The target was a bacterial dihydrofolate reductase, with this sequence: MIRYVRAQVTGKHQRQQCSSTKMSIIGIVAIDRNFAIGKGGTLPWHYPADMKFFKQTTIGNAVVMGSRTWQTLKRPLPDRMNIVLTTKQGIGVDSVVTLPDVKSVLTLAKTLTRDLFVIGGAQVYEAFLPHIDRWVVTEVPLSVEGADTFMPANFLEGFELYEVRQLDEELRAKFYERSRT

The starting design was a 92-residue minibinder: MSKKLRRFLKISLKLLKQVIKFEGYDENLFSEEELEELVKESFKSFRKKYFGEEYDEDDDDENRESTSKDDPPKFFEYLIRQYKERVRRRLQ

Predicted complex (target, then binder):
Amino acid sequence: MIRYVRAQVTGKHQRQQCSSTKMSIIGIVAIDRNFAIGKGGTLPWHYPADMKFFKQTTIGNAVVMGSRTWQTLKRPLPDRMNIVLTTKQGIGVDSVVTLPDVKSVLTLAKTLTRDLFVIGGAQVYEAFLPHIDRWVVTEVPLSVEGADTFMPANFLEGFELYEVRQLDEELRAKFYERSRT
Amino acid sequence: MSKKLRRFLKISLKLLKQVIKFEGYDENLFSEEELEELVKESFKSFRKKYFGEEYDEDDDDENRESTSKDDPPKFFEYLIRQYKERVRRRLQ
Repeated sequence: MIRYVRAQVTGKHQRQQCSSTKMSIIGIVAIDRNFAIGKGGTLPWHYPADMKFFKQTTIGNAVVMGSRTWQTLKRPLPDRMNIVLTTKQGIGVDSVVTLPDVKSVLTLAKTLTRDLFVIGGAQVYEAFLPHIDRWVVTEVPLSVEGADTFMPANFLEGFELYEVRQLDEELRAKFYERSRT
Repeated sequence: MSKKLRRFLKISLKLLKQVIKFEGYDENLFSEEELEELVKESFKSFRKKYFGEEYDEDDDDENRESTSKDDPPKFFEYLIRQYKERVRRRLQ
């Protein structure tokens, strides 16, 4: 599926479309056993398999992040449209889109033929919760001491698991879509 | 033209160019000047559509704050639609 999705997103025929496309808004997040996603403004673990999975999953699509997450990257993620959600000016590089609110991001995403991945941090995940169509969740086998940033415990409420993918011996990625009930 | 409006139109042009590149449109189909004109004309017609008034560059300084309140997300969607229509006409 990932290869097919990337091929469709980069396909030359997408330039010819006059109508809106079937883009999805997808939250992608790695959590520990207690739903932690950060400590002291950084990711408190290092799992190469999750990093590879993140790249493979998001490449060829748009990504939206907060300014704090942007600062941890130092460079735009290659082969993706990088969108930074911020009201601050002067943080942009020519290859990064800066937008002040969720409505601006959603409006831009509707003009694209590719998916929008919400990649954090916590405030950005929370702001996009009502708009997310699917979740991609990596579960890391940790309970991070002193974690200060968490996903809401109920963020998967109303979603159904439809795929589990083993990334390596320790990590699984779980794929959720919004329930039809 | 007000300082805020010039900045808004410049940002809009930058955003349009990024969408053109990302979506795989022909980046050379329109010149820089043609894209600038498209952004300006789209803004003028957008204001007429939503505020029922003719855009006038002499009135721009008096409406400086209103351009920041003109629903920028809705304008970007409108601008992309105008761009797509121009592509269709050029390729005709």

Every structure and binding outcome here is a prediction from a modelled interface, not a measurement.

The first variant carried F22I, in the binder's first helix. F22 lay against target residues G60, N61, M81, L112 and R114, and its backbone made a hydrogen bond to R114. Predicted binding after F22I deteriorated, so the starting design stayed. The variant could not be placed reliably on the target. Isoleucine is hydrophobic too, so the likely loss was the broad, flat face of the ring.

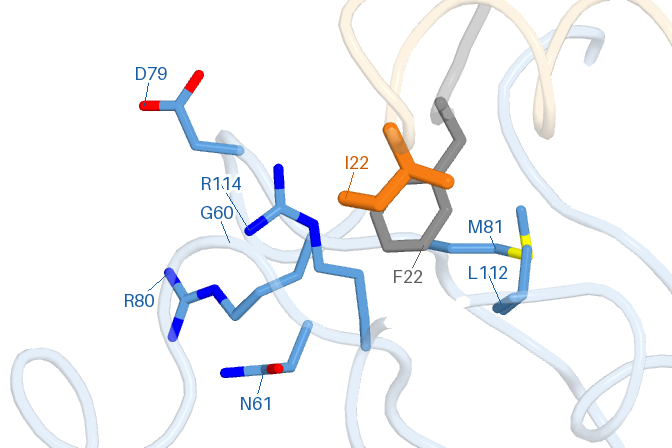
The binder's F22I edit, with the old side chain gray, the new one orange and target residues, including N61, M81 and L112, blue. In every panel, a dashed line is a polar contact in that particular model; a bond that most other predictions lack is treated as absent in the text.

The next variant, F22R, exchanged that same ring for a long, positively charged side chain. It may render the binder less potent at binding the target than the starting design. Again, no dependable binding position emerged. Arginine has reach but no aromatic ring, and its charge may have sat poorly near the target's R80 and R114.

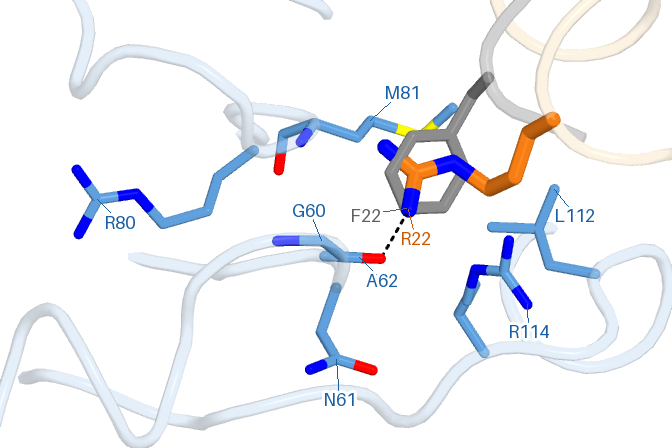
F22R among target residues including R80, M81, L112 and R114.

One helical turn away came Q18H. The binder's Q18 had made a hydrogen bond to the backbone of target D94. With Q18H, the binder was predicted to grip the target far better, and this became the best design so far. Histidine kept the hydrogen bond and also rested on the target strand at S95, V96 and V97. Elsewhere, binder F76 gained contact with target T111, while binder K14 left target D94. The ring probably helped by doing two jobs, offering a polar nitrogen to the backbone and a flat surface to the strand.

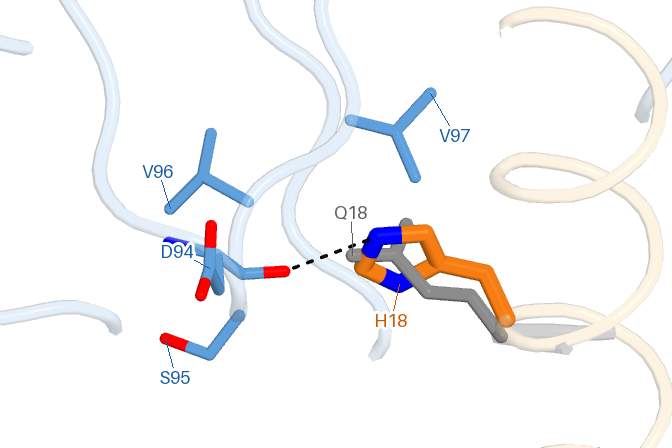
Q18H beside target residues D94, S95, V96 and V97.

Then F22V and F76N came together. Binder F22 held its earlier contacts, now joined by target R80, and binder F76, in the third helix, leaned on target L108 and T111. Introducing the pair sharply decreased predicted affinity, and neither edit was kept. The model found no convincing placement. Removing two aromatic rings probably cost much of the packing, though this variant alone could not apportion the loss.

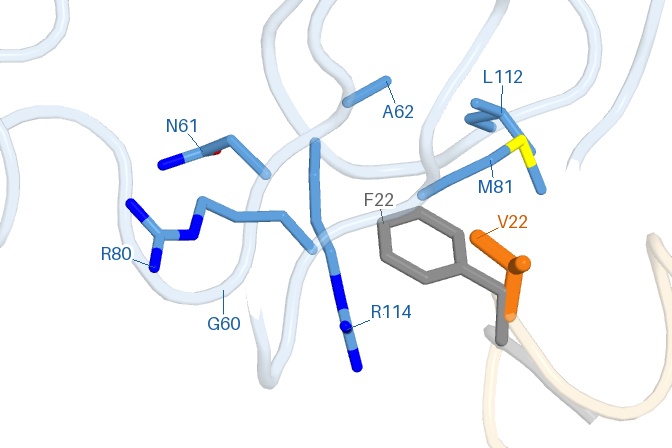
F22V, laid onto the earlier design's pose, near target N61, M81 and L112.

R64D reversed a charge in a binder loop, where R64 had no lasting contact with the target. Predicted binding after this edit remained comparable, and the best design so far stayed as it was. The aspartate made no lasting contact either, which suggests that charge mattered little at this spot outside the interface.

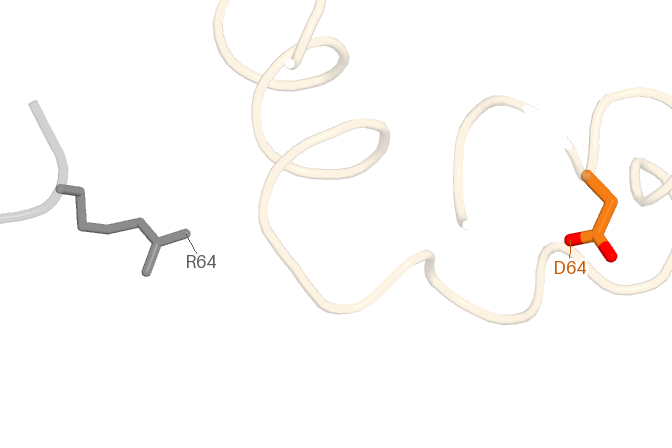
R64D, with the old binder laid onto the new pose and no target residue close enough to draw.

Back in the binder's third helix, F76T put a small, polar side chain in place of the ring that touched target L108 and T111. The prediction was that F76T may leave the binder less potent than the best design so far, and it was dropped. Threonine only grazed target T107 and L108, and binder E77 lost its contact with T107. It was probably too short to cover the target helix as phenylalanine had.

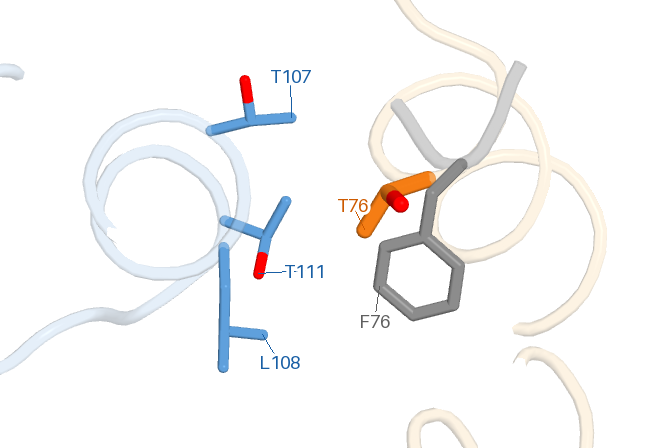
F76T facing target residues T107, L108 and T111.

L15M swapped one hydrophobic side chain for another in the binder's first helix, where L15 sat against target V97 and L108. With L15M, the binder was expected to grip the target far worse, so leucine stayed. There was no trustworthy complex from which to read new contacts. One possibility is that branched leucine fitted between the target's strand and helix in a way that the longer, more flexible methionine could not.

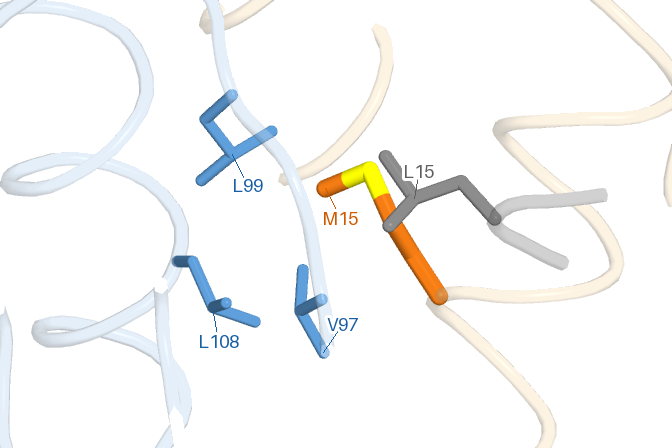
L15M near target residues V97, L99 and L108.

Another variant combined F22N with E77L. Binder F22 occupied its site around target M81 and L112, while binder E77, in the third helix, touched target T107 and formed a salt bridge with target K110. Introducing both edits greatly decreased computed affinity, and they were discarded. The binder's position became uncertain. Losing the ring, the salt bridge or both could account for that, so the effect of E77L itself remained unknown.

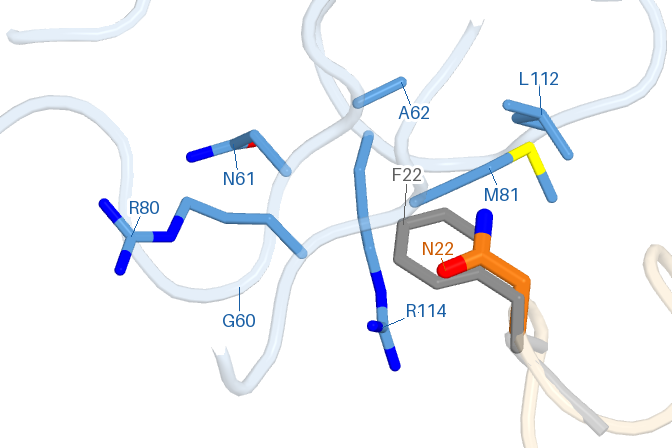
F22N, laid onto the earlier design's pose, near target G60, M81 and R114.

F22V then came by itself, putting a small, branched side chain where the binder's ring had met target M81, L112 and their neighbours. Modelled binding after F22V deteriorated severely, and phenylalanine was retained. With no reliable placement here either, the edit was enough to cause a large loss without F76N. As with isoleucine, hydrophobicity apparently could not replace the ring's size and shape.

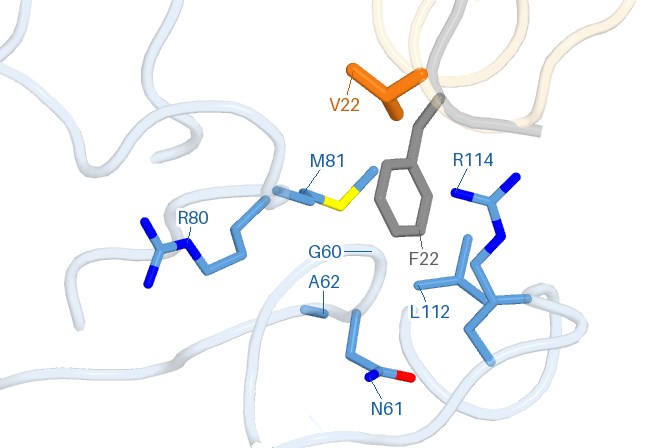
F22V alone, laid onto the earlier design's pose, near target R80, M81 and L112.

D71N removed a negative charge from a binder loop, where D71 formed a salt bridge with target K103. By the prediction, D71N may make the binder far more potent, and it joined Q18H in the best design so far. Asparagine had no persistent contact with the target, but binder K74 took over from binder P73 in touching target T107. Those contacts do not readily explain so large a gain. Perhaps the loop settled more favorably without the salt bridge; exposed charge pairs often contribute little, because water already satisfies both partners.

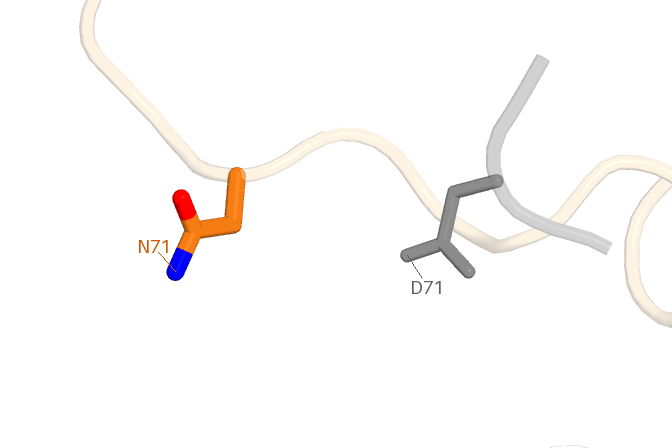
D71N, with the old binder laid onto the new pose and no target residue near enough to draw.

H18N returned to the binder histidine, which hydrogen-bonded to the backbone of target D94 and lay on target S95 and V97. With H18N, the binder's predicted grip was far worse, and histidine stayed. Asparagine still touched V97 but lost the hydrogen bond and the S95 contact. New contacts from binder K14 to target D94 and binder L15 to target V97 did not compensate. Both glutamine and histidine had reached that backbone, so asparagine was probably too short, besides lacking a ring.

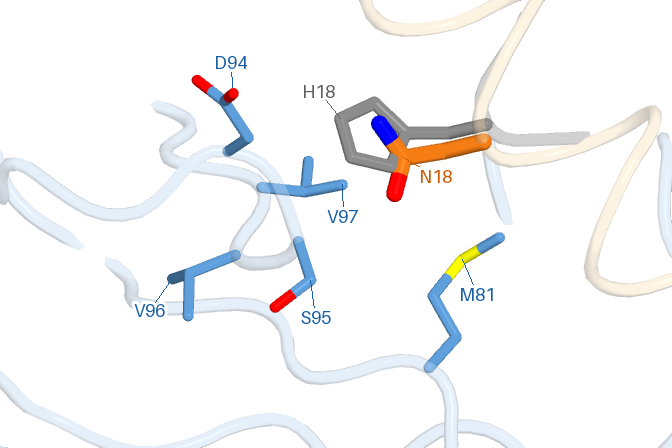
H18N with target residues M81, D94, S95, V96 and V97.

R7K and I80V arrived as a pair. Binder R7, in the first helix, had no regular partner on the target, and binder I80, in the third, touched target T111. Introducing them increased predicted affinity, and both were carried into the best design so far. Lysine just brushed target Q89, valine kept the T111 contact, and binder L15 shifted from target L99 to V97 and L108. The binder may have seated itself a little differently, but neither edit was tried alone, so neither can take the credit.

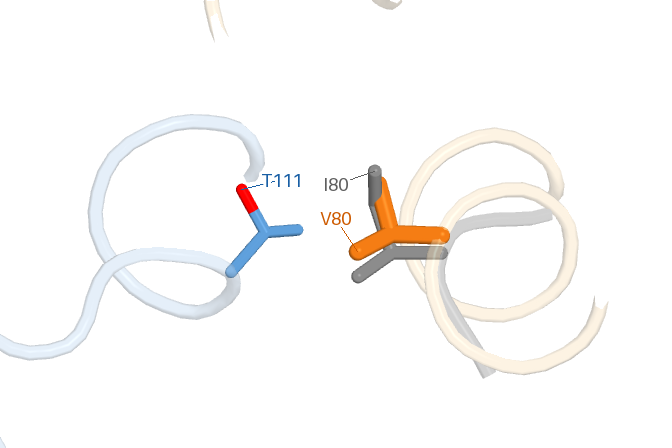
I80V next to target residue T111.

F76R placed a positive charge where the binder's ring met target L108 and T111. Computed binding after F76R deteriorated steeply, and the edit was set aside. The model could not settle on a complex. Taken with threonine, this suggested that the site favored a side chain both large and nonpolar, since arginine supplied length but also a charge that is costly to bury.

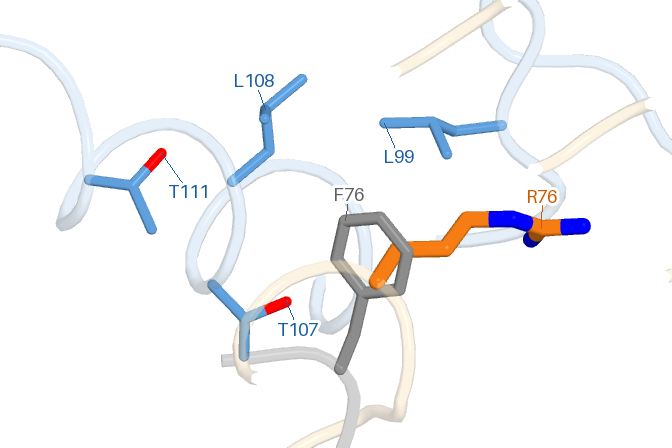
F76R with target residues L99, T107, L108 and T111.

V19I and F22S changed neighbouring turns of the binder's first helix. V19 touched target L112, which was also part of the site around binder F22. Together, these edits may render the binder far less potent than the best design so far, and neither went forward. No credible binding arrangement was predicted. The other edits at position 22 made the missing ring a likely cause, but the contribution of V19I could not be separated.

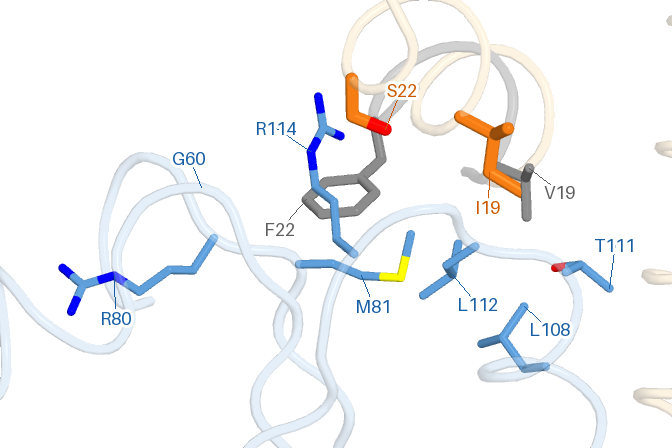
F22S and V19I among target residues including M81, L108 and L112.

Next door in that helix came E23H. Binder E23 lay against target L112 and T113, hydrogen-bonding to both the backbone and the side chain of T113. With E23H, the binder was predicted to hold the target far less well, so glutamate remained. The variant had no well-defined place on the target. A carboxylate can accept hydrogen bonds through both oxygens, and histidine probably could not reproduce that geometry against this loop.

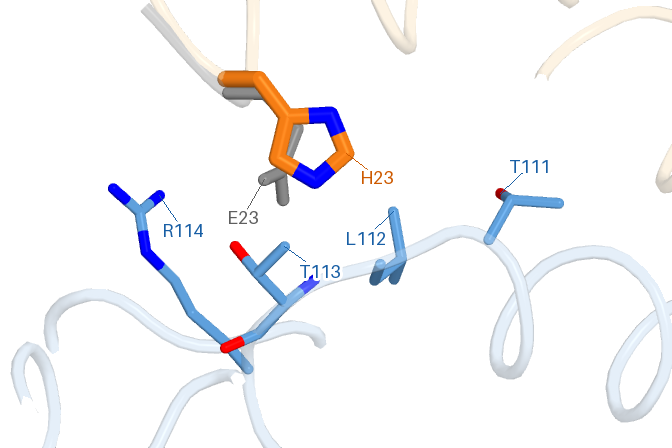
E23H beside target residues T111, L112, T113 and R114.

E77S shortened the binder glutamate that rested on target T107. Introducing it decreased expected affinity, and it was not kept. Serine only skimmed target T107 and T111, while binder L15 slipped from target V97 and L108 back to L99. Because E77 no longer showed its salt bridge in the best design so far, lost reach seemed a likelier reason than lost charge.

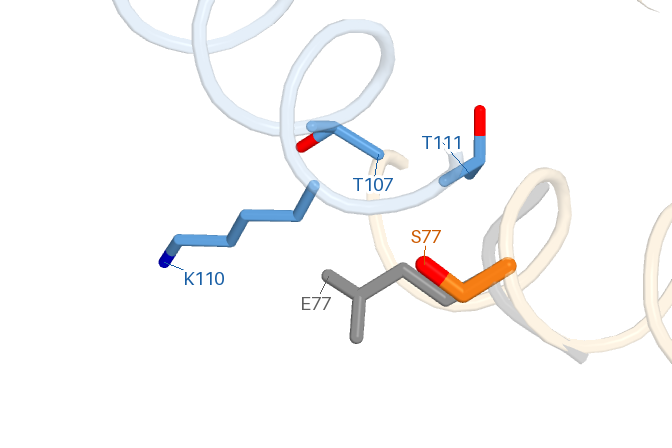
E77S facing target residues T107, K110 and T111.

The best design overall therefore carried R7K, Q18H, D71N and I80V, and it was predicted to bind far better than the start, with a confidently modelled interface. Here is its sequence: MSKKLRKFLKISLKLLKHVIKFEGYDENLFSEEELEELVKESFKSFRKKYFGEEYDEDDDDENRESTSKDNPPKFFEYLVRQYKERVRRRLQ

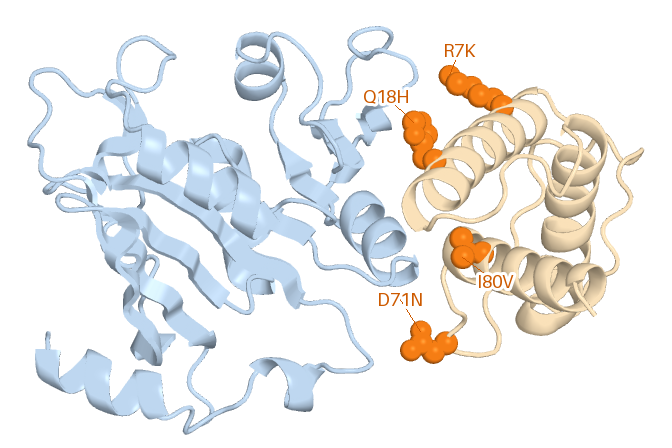
The whole final complex, with the target pale blue, the binder pale orange and the side chains that differ from the start as orange spheres.

So what did this target want from a binder? On the binder's first helix, the predictions favored leucine at 15 against target V97 and L108, and histidine at 18 to reach the backbone of target D94 while covering the adjoining strand. They favored phenylalanine at 22, in the site around target M81 and L112, and glutamate at 23 to hydrogen-bond with target T113. On the binder's third helix, they favored a large nonpolar ring at 76 and the reach of glutamate at 77, facing target T107, L108 and T111. In the binder's loop, neutral asparagine at 71 was preferred to aspartate, while lysine at 7 and valine at 80 were supported only as a pair.

The predictions argued against small or charged replacements for either binder phenylalanine, against shortening positions 18 or 77, and against histidine at 23. Even hydrophobic swaps at 15 and 22 fared poorly, which suggests that this surface rewarded the shape of a side chain as well as its chemistry.